The target was a DJ-1/PfpI domain-containing protein from Bacillus.

Target sequence: MKKILLFVYPTFAEFEITVATALLKKKYEIITAGLTKEMIISETGLQVQPHIELSEVRVEEYEGIIIPGGDEIHMKEAKPLFQLFVNFLSKEN

Starting nanobody (VHH), numbered sequentially along the chain: QVQLQESGGGLVQSGGSLRLSCAASRNGSTIVGTGWYRQAPGNQRELVASIFSNGDINYVDSVKGRFTISRDIAENTVYLQMNSLNPEDTAVYYCKGIAQRGVIFRKYWGKGTQVTVSS

Predicted structure:
Amino acid sequence: MKKILLFVYPTFAEFEITVATALLKKKYEIITAGLTKEMIISETGLQVQPHIELSEVRVEEYEGIIIPGGDEIHMKEAKPLFQLFVNFLSKEN
Amino acid sequence: QVQLQESGGGLVQSGGSLRLSCAASRNGSTIVGTGWYRQAPGNQRELVASIFSNGDINYVDSVKGRFTISRDIAENTVYLQMNSLNPEDTAVYYCKGIAQRGVIFRKYWGKGTQVTVSS
């Protein structure tokens, strides 16, 4: 089954992804990644344990990436996320 | 669903120039990054140049100074200007894009355009 990467980070807006994940789950396995594997608390208080950390991501395994909005996606996530997109574009797949 | 279409390939003599275009369909998605790849027979596809919507541009060393990637936002098109071509540039050139719709980013490939450089 093809995979979609869902990036989660402190205070992410789960509202923005609920419909997308519900629809994508019908065709895709959804793998959550955080900057680390530490538990993430969403904007409304949901506790989310990432499956993997960002450094473990092999972007060629994924057909797409979901990045929710939120107040806390800032400087510490910006550079690793940009590198993720660079890899997503630059890998052969 | 985004569709990418390459054009501008063809046969050209060594030292010549070609301009490739990668046009993206407009169906509610925004292209946030585009890369040009090439694949010669018997080789793996290799990234040649990339451009992101934030203005970040990268080239592989073998084409620096000869190739220029650019984009026309209004036409939703990315170009690869290829100057000083040599036979080693002969390949099928593919564009690859990352398209954003809402919170979702997906990758798409074009079907490719042939570039043949004669000696």
């Amino acid at each position: 089954m093809k995979k979609i990467l869902l990036f989660v980070y402190p205070t992410f807006a789960e509202f923005e992804i609920t419909v997308a994940t519900a629809l994508l789950k019908k065709k895709y396995e959804i793998i959550t990644a955080g900057l680390t594997k530490e538990m993430i608390i969403s904007e409304t208080g949901l506790q989310v344990q990432p499956h993997i950390e960002l450094s473990e991501v092999r972007v060629e395994e994924y057909e797409g990436i979901i990045i929710p909005g939120g107040d806390e996606i800032h400087m510490k996530e910006a550079k690793p996320l940009f590198q993720l997109f660079v890899n997503f574009l630059s890998k052969e797949n | 669903q985004v569709q990418l279409q390459e054009s501008g390939g063809g046969l050209v003599q060594s030292g010549g120039s070609l301009r490739l275009s990668c046009a993206a369909s407009r169906n509610g998605s925004t292209i946030v990054g585009t890369g040009w790849y090439r694949q010669a027979p018997g080789n793996q596809r290799e990234l040649v140049a990339s451009i992101f919507s934030n203005g970040d541009i990268n080239y592989v060393d073998s084409v620096k100074g000869r190739f220029t990637i650019s984009r026309d936002i209004a036409e939703n098109t990315v170009y690869l200007q290829m100057n000083s071509l040599n036979p080693e540039d002969t390949a099928v050139y593919y564009c690859k894009g990352i398209a954003q719709r809402g919170v979702i980013f997906r990758k798409y490939w074009g079907k490719g355009t042939q570039v043949t450089v004669s000696s």

All structures and effects on binding came from a prediction model and are informed guesses, not measurements.

## Mutant 1: D56T and K107V

With D56T and K107V, the binder was predicted to bind less avidly than the incumbent, the starting design. In CDR2, T56 only grazed target F82, against which aspartate had rested. In CDR3, V107 kept contact with target F88 and gained a main-chain hydrogen bond to target E63, but lost lysine's bond to the target Y62 backbone and its contact with N93. Either shortened reach could have been responsible.

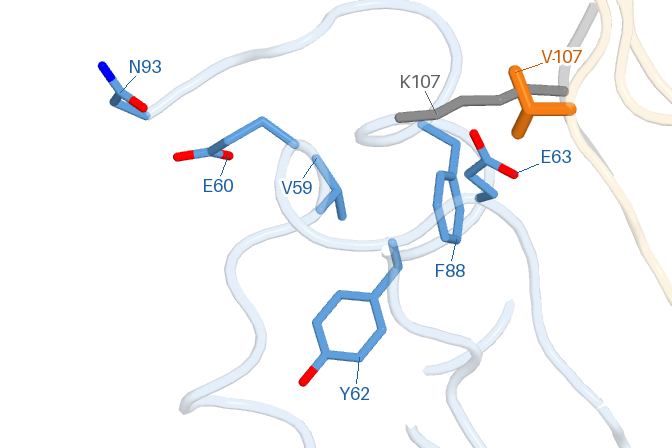
Binder K107V near target Y62, E63, F88 and N93, with the old side chain gray, the new one orange and target residues blue. In every panel, a dashed line is a polar contact in that particular model; the description keeps to bonds found in a majority of the models.

## Mutant 2: V103P and I104Q

For V103P with I104Q, both in CDR3, the predicted verdict was an impaired binder. P103 retained valine's contacts with target I66 and I67 and added I17. Q104 still met target L24 but no longer A20, and binder I98 lost target F85. A polar amide may have suited this nonpolar surface poorly, although the proline's effect was not separated.

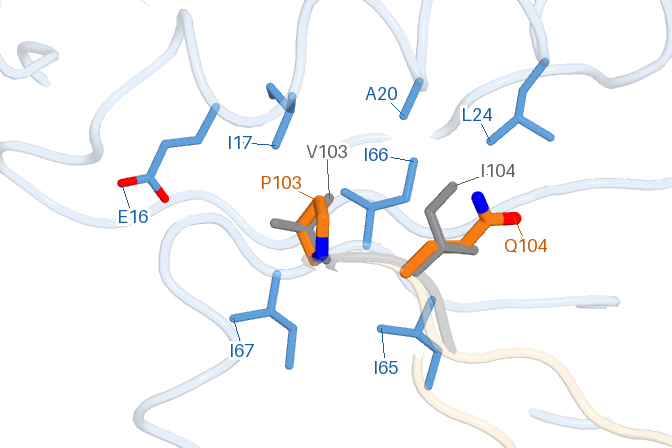
Binder V103P and I104Q near target I17, A20, L24, I66 and I67.

## Mutant 3: I98R and V103I

Following I98R and V103I, predicted affinity fell sharply, and the binder could not be placed reliably. In the incumbent, CDR3 residue I98 lay against target F85, F88 and L89, and V103 against target I66. Putting a charge into that hydrophobic cluster seemed a likelier cause than slightly enlarging residue 103.

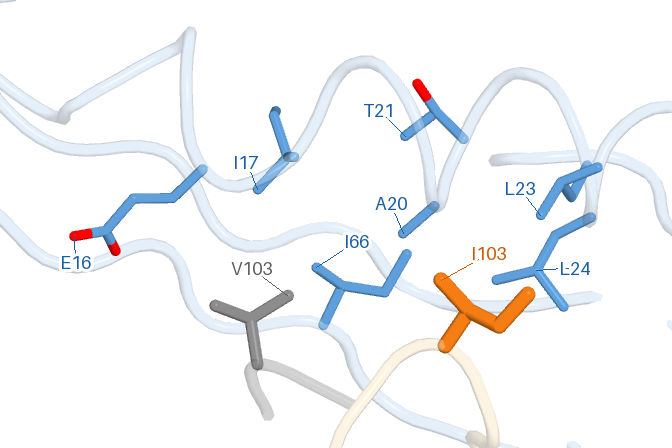
Binder V103I, laid onto the earlier design's pose, near target I17, A20, L24 and I66.

## Mutant 4: K107I

K107I alone drew a prediction of weakened binding relative to the incumbent. Like valine, isoleucine touched target F88 and bonded through its main chain to E63, but lost Y62 and N93. Binder K96 also lost hydrogen bonds to the backbone of target L89, K91 and N93. Position 107 appeared to need a long side chain with a hydrogen-bond donor at its tip.

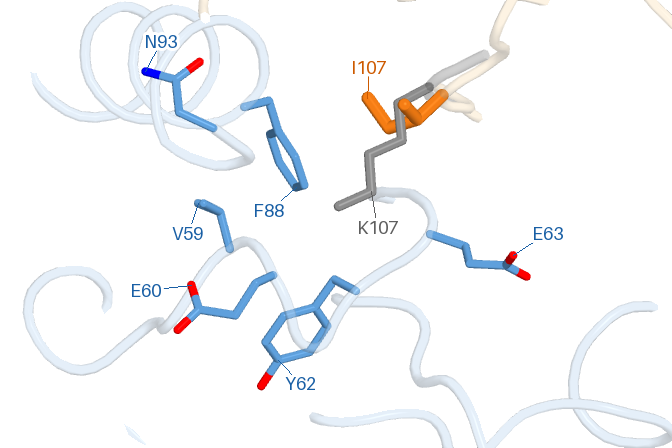
Binder K107I near target Y62, E63, F88 and N93.

## Mutant 5: I98K and R106I

The binder carrying I98K and R106I was expected to bind far less avidly than the incumbent. No dependable complex emerged. Binder R106 had made only glancing contacts, including target E63 and G64, whereas I98 had occupied the hydrophobic patch of target F85, F88 and L89. A positive charge at 98 was again the main suspect, though again it was not tested alone.

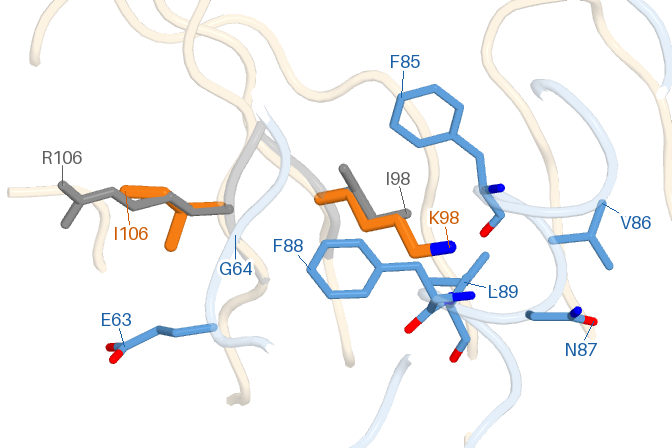
Binder I98K and R106I, laid onto the earlier design's pose, near target E63, G64, F85, F88 and L89.

## Mutant 6: S29F and S53D

S29F in CDR1 with S53D in CDR2 gave an improved binder in the prediction, and this mutant became the incumbent. Neither position touched the target consistently, before or after mutation, so the contacts did not explain the gain. An indirect effect on loop shape was possible.

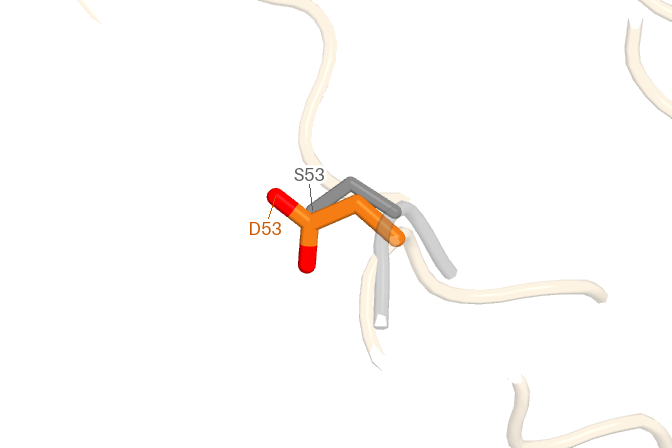
Binder S53D, with no target residue close enough to be drawn.

## Mutant 7: G33L and I104L

After G33L and I104L, computed affinity dropped far below the incumbent's, and the pose became uncertain. In CDR1, G33 had just brushed target L89, while I104 had rested on target A20. Leucine may have been too bulky for the space left by glycine, although the altered branching at 104 could also have mattered.

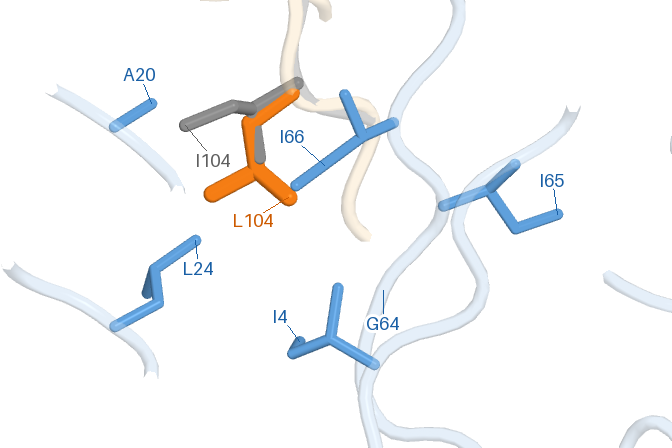
Binder I104L near target I4, A20, L24 and I66.

## Mutant 8: K107R

With K107R, predicted binding improved, and the mutation was carried forward. Arginine kept lysine's hydrogen bond to the target Y62 backbone and its contacts with F88 and N93, though not its hydrogen bond to N93. Binder I104 shifted from target A20 to I66, and framework residues Y37 and W109 lost bonds to target K91 and N93, respectively. The contacts alone did not account for the gain, but a broad guanidinium group plausibly suited the backbone carbonyls nearby.

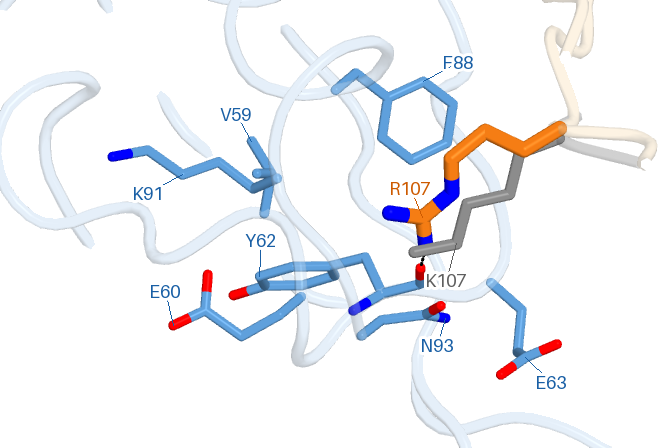
Binder K107R near target V59, Y62, F88 and N93.

## Mutant 9: G97E and F105I

With G97E and F105I in CDR3, the binder was predicted to bind more avidly, and it replaced the incumbent. G97 had skimmed target L89, and E97 made no persistent contact. I105 preserved the main-chain hydrogen bond to target I65 and the contact with F85, while trading I67 for packing against I65 and F88. Binder R106 gained a salt bridge to target E63, and V103 lost its main-chain bond to target I67. The compact isoleucine may have seated the loop better, but the mutations shared the credit.

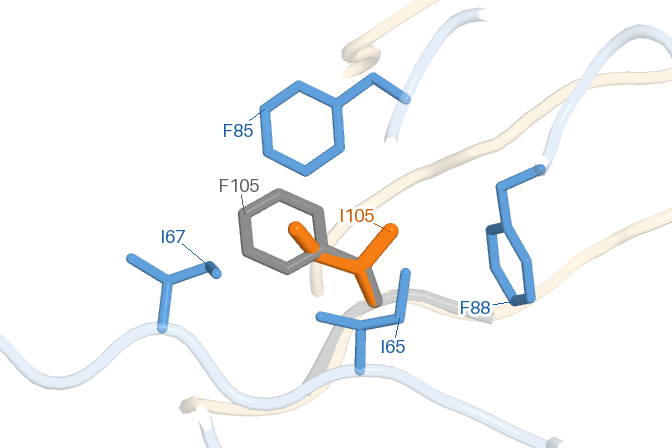
Binder F105I near target I65, I67, F85 and F88.

## Mutant 10: R106M and R107K

For R106M with R107K, the computed verdict was a severely impaired binder. M106 lay against target I4 and E63 but could not form the salt bridge. In the incumbent, R107 now donated hydrogen bonds to the backbone of target V59, Y62 and F88; of these, lysine kept only Y62. New contacts elsewhere, including binder Q100 with target G70, apparently did not offset these polar losses.

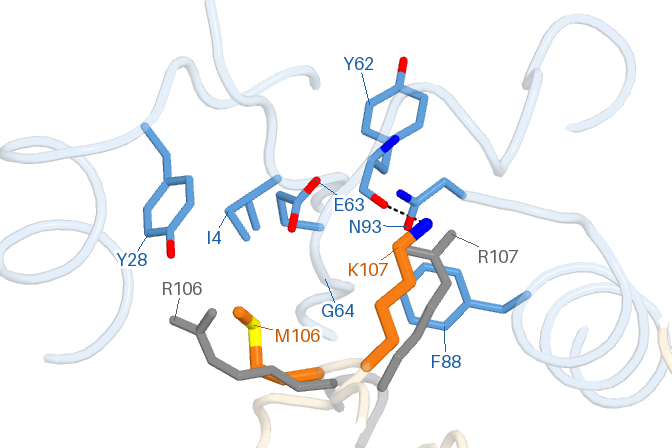
Binder R106M and R107K near target I4, Y62, E63, F88 and N93.

## Mutant 11: R106K and R107V

Following R106K and R107V, modelled affinity decreased steeply, with no well-defined binding mode. Lysine conserved the charge that had paired with target E63, but valine had no side-chain donor for the backbone of target V59, Y62 and F88. This agreed with the earlier aliphatic substitutions at 107, without clearing R106K of a contribution.

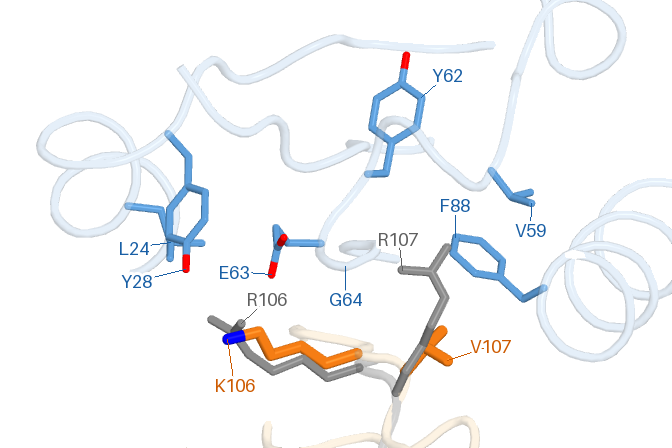
Binder R106K and R107V near target V59, Y62, E63 and F88.

## Mutant 12: F52G

F52G was predicted to weaken binding greatly, and the model could not settle on a complex. The CDR2 phenylalanine had covered target F82, F85, V86 and L89 along a hydrophobic helix face. Glycine removed that packing surface and probably loosened the binder's backbone. As a lone mutation, it marked F52 as a likely anchor.

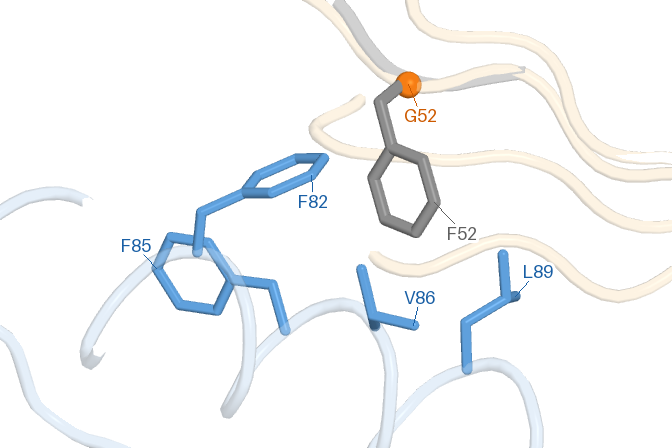
Binder F52G, laid onto the earlier design's pose, near target F82, F85, V86 and L89.

## Mutant 13: G33R and K96Q

The binder with G33R and K96Q was expected to bind much less avidly than the incumbent. Its placement was unreliable. At the base of CDR3, K96 had donated hydrogen bonds to the backbone of target F88, L89 and K91, where the helix ended. A positive charge suits the exposed carbonyls at a helix's C-terminus, and neutral glutamine probably served less well. Arginine at 33 may also have crowded target L89.

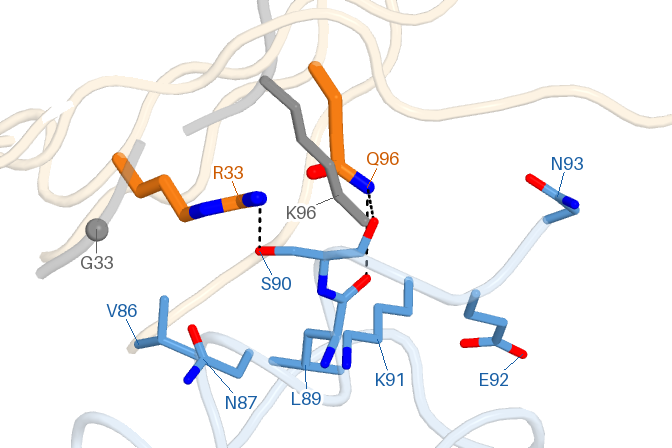
Binder G33R and K96Q near target L89, S90, K91 and N93.

## Mutant 14: V32K and G33N

V32K with G33N, both in CDR1, yielded a strongly impaired binder in the prediction. V32 had rested against target F85, whereas K32 found no lasting partner, and N33, like glycine, only skimmed target L89. Binder F52 also lost target F85, and D56 lost target F82. Polar side chains here may have disturbed packing along the helix.

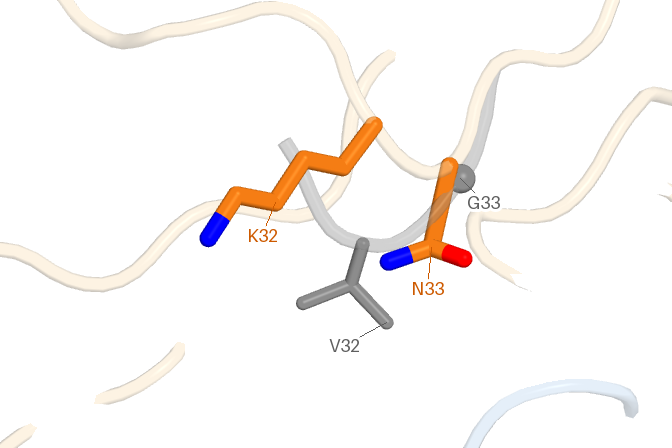
Binder V32K and G33N, with the old binder laid onto the new pose and no target residue close enough to be drawn.

## Mutant 15: V32P

With V32P, predicted affinity decreased relative to the incumbent. Proline still contacted target F85, and no other contact changed, so the contacts left the loss unexplained. Its ring, which restricts the backbone and removes an amide hydrogen, may have strained CDR1.

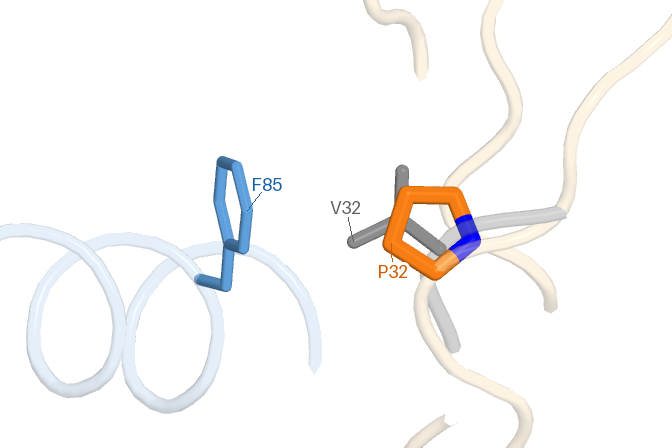
Binder V32P beside target F85.

## Mutant 16: F52W and I105M

For F52W with I105M, the prediction was greatly weakened binding. W52 touched the same helix residues as phenylalanine. M105 kept target I65 and F85 but lost F88. Binder V32 and I98 both lost target F85, and R107 lost its bond to the target F88 backbone. Either the larger ring or the longer, flexible methionine could have displaced its neighbors.

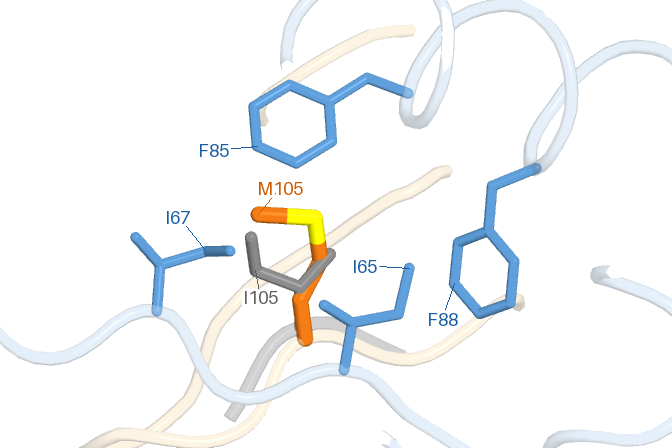
Binder I105M near target I65, I67, F85 and F88.

## Mutant 17: I105Y

The I105Y binder was predicted to bind less avidly than the incumbent. Tyrosine reached target I67 in place of F88, and the main-chain bond between binder V103 and target I67 returned. However, binder V32 lost target F85, and I104 lost target I4 and G64. This single mutation suggested that compact isoleucine fitted the site better than a large aromatic ring.

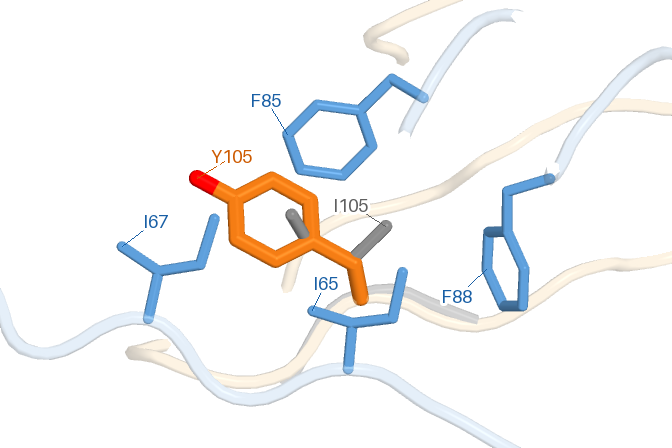
Binder I105Y near target I65, I67, F85 and F88.

## Mutant 18: I105F and R107K

I105F with R107K, which restored the starting residues at both sites, was computed to impair binding severely. F105 reproduced tyrosine's exchange of target F88 for I67, with the same losses at binder V32 and I104. K107 bonded to target Y62 and N93 but lacked arginine's bonds to the V59 and F88 backbone. Because binder E97 remained, it was evidently insufficient to sustain the earlier gains.

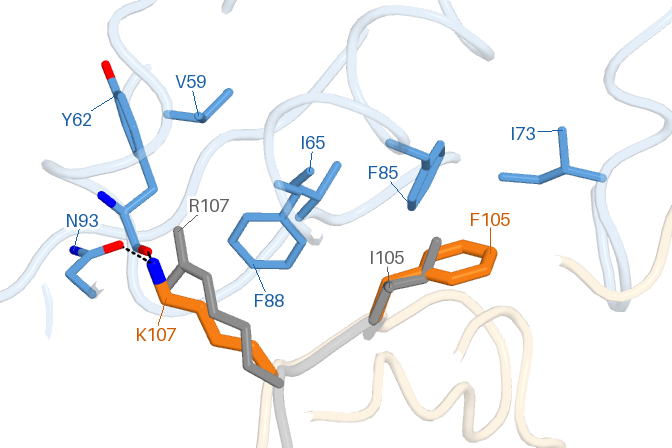
Binder I105F and R107K near target V59, Y62, I65, F85, F88 and N93.

## Mutant 19: G35S and N54I

Following G35S and N54I, predicted affinity declined sharply. In CDR1, S35 made fuller contact with target L89 than glycine had, and in CDR2, I54 met target F82 as asparagine had. Yet binder R106 lost its salt bridge to target E63, and R107 its bond to the target F88 backbone. Added bulk at either site may have shifted the binder at the expense of those distant contacts.

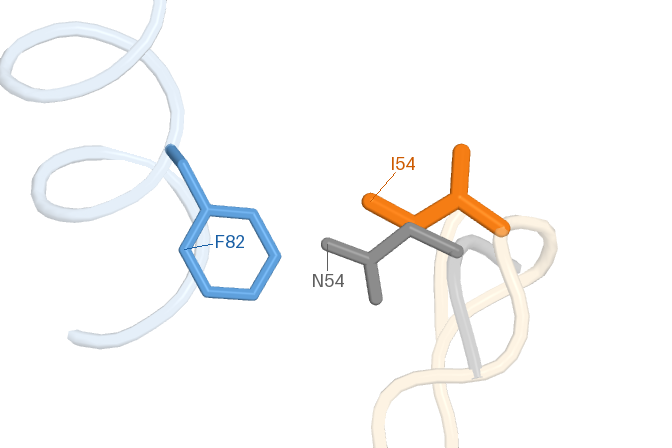
Binder N54I beside target F82.

## Final design and target preferences

The best design was mutant 9, carrying S29F, S53D, G97E, F105I and K107R. It was predicted to bind far better than the starting nanobody, with a confidently modelled interface.

Final sequence: QVQLQESGGGLVQSGGSLRLSCAASRNGFTIVGTGWYRQAPGNQRELVASIFDNGDINYVDSVKGRFTISRDIAENTVYLQMNSLNPEDTAVYYCKEIAQRGVIIRRYWGKGTQVTVSS

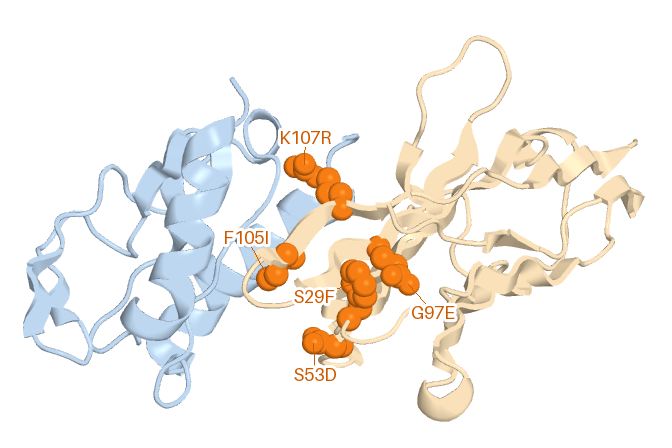
The whole final complex, with the target pale blue, the binder pale orange and side chains that differ from the start as orange spheres.

The predictions favored close-fitting hydrophobic cover for the target helix bearing F82, F85, V86, F88 and L89, supplied by binder F52, I98, V32 and I105. Binder I105 also paired its main chain with target I65, while V103 and I104 met the nonpolar surface around target I66. Beside these patches, the predictions favored long, positively charged binder residues: K96 at the helix's terminal carbonyls, R106 opposite target E63, and R107 against the backbone of target V59, Y62 and F88. Binder framework residues Y37 and L47 at target S90, and R45 at target E92, completed the interface.

Single mutations argued against glycine at binder position 52, proline at 32, tyrosine at 105 and isoleucine at 107, where arginine was preferred even to lysine. Paired mutations suggested, less firmly, avoiding positive charge at 98, polar residues at 32 and 104, loss of the charge at 96 or 106, and any enlargement of G33 or G35.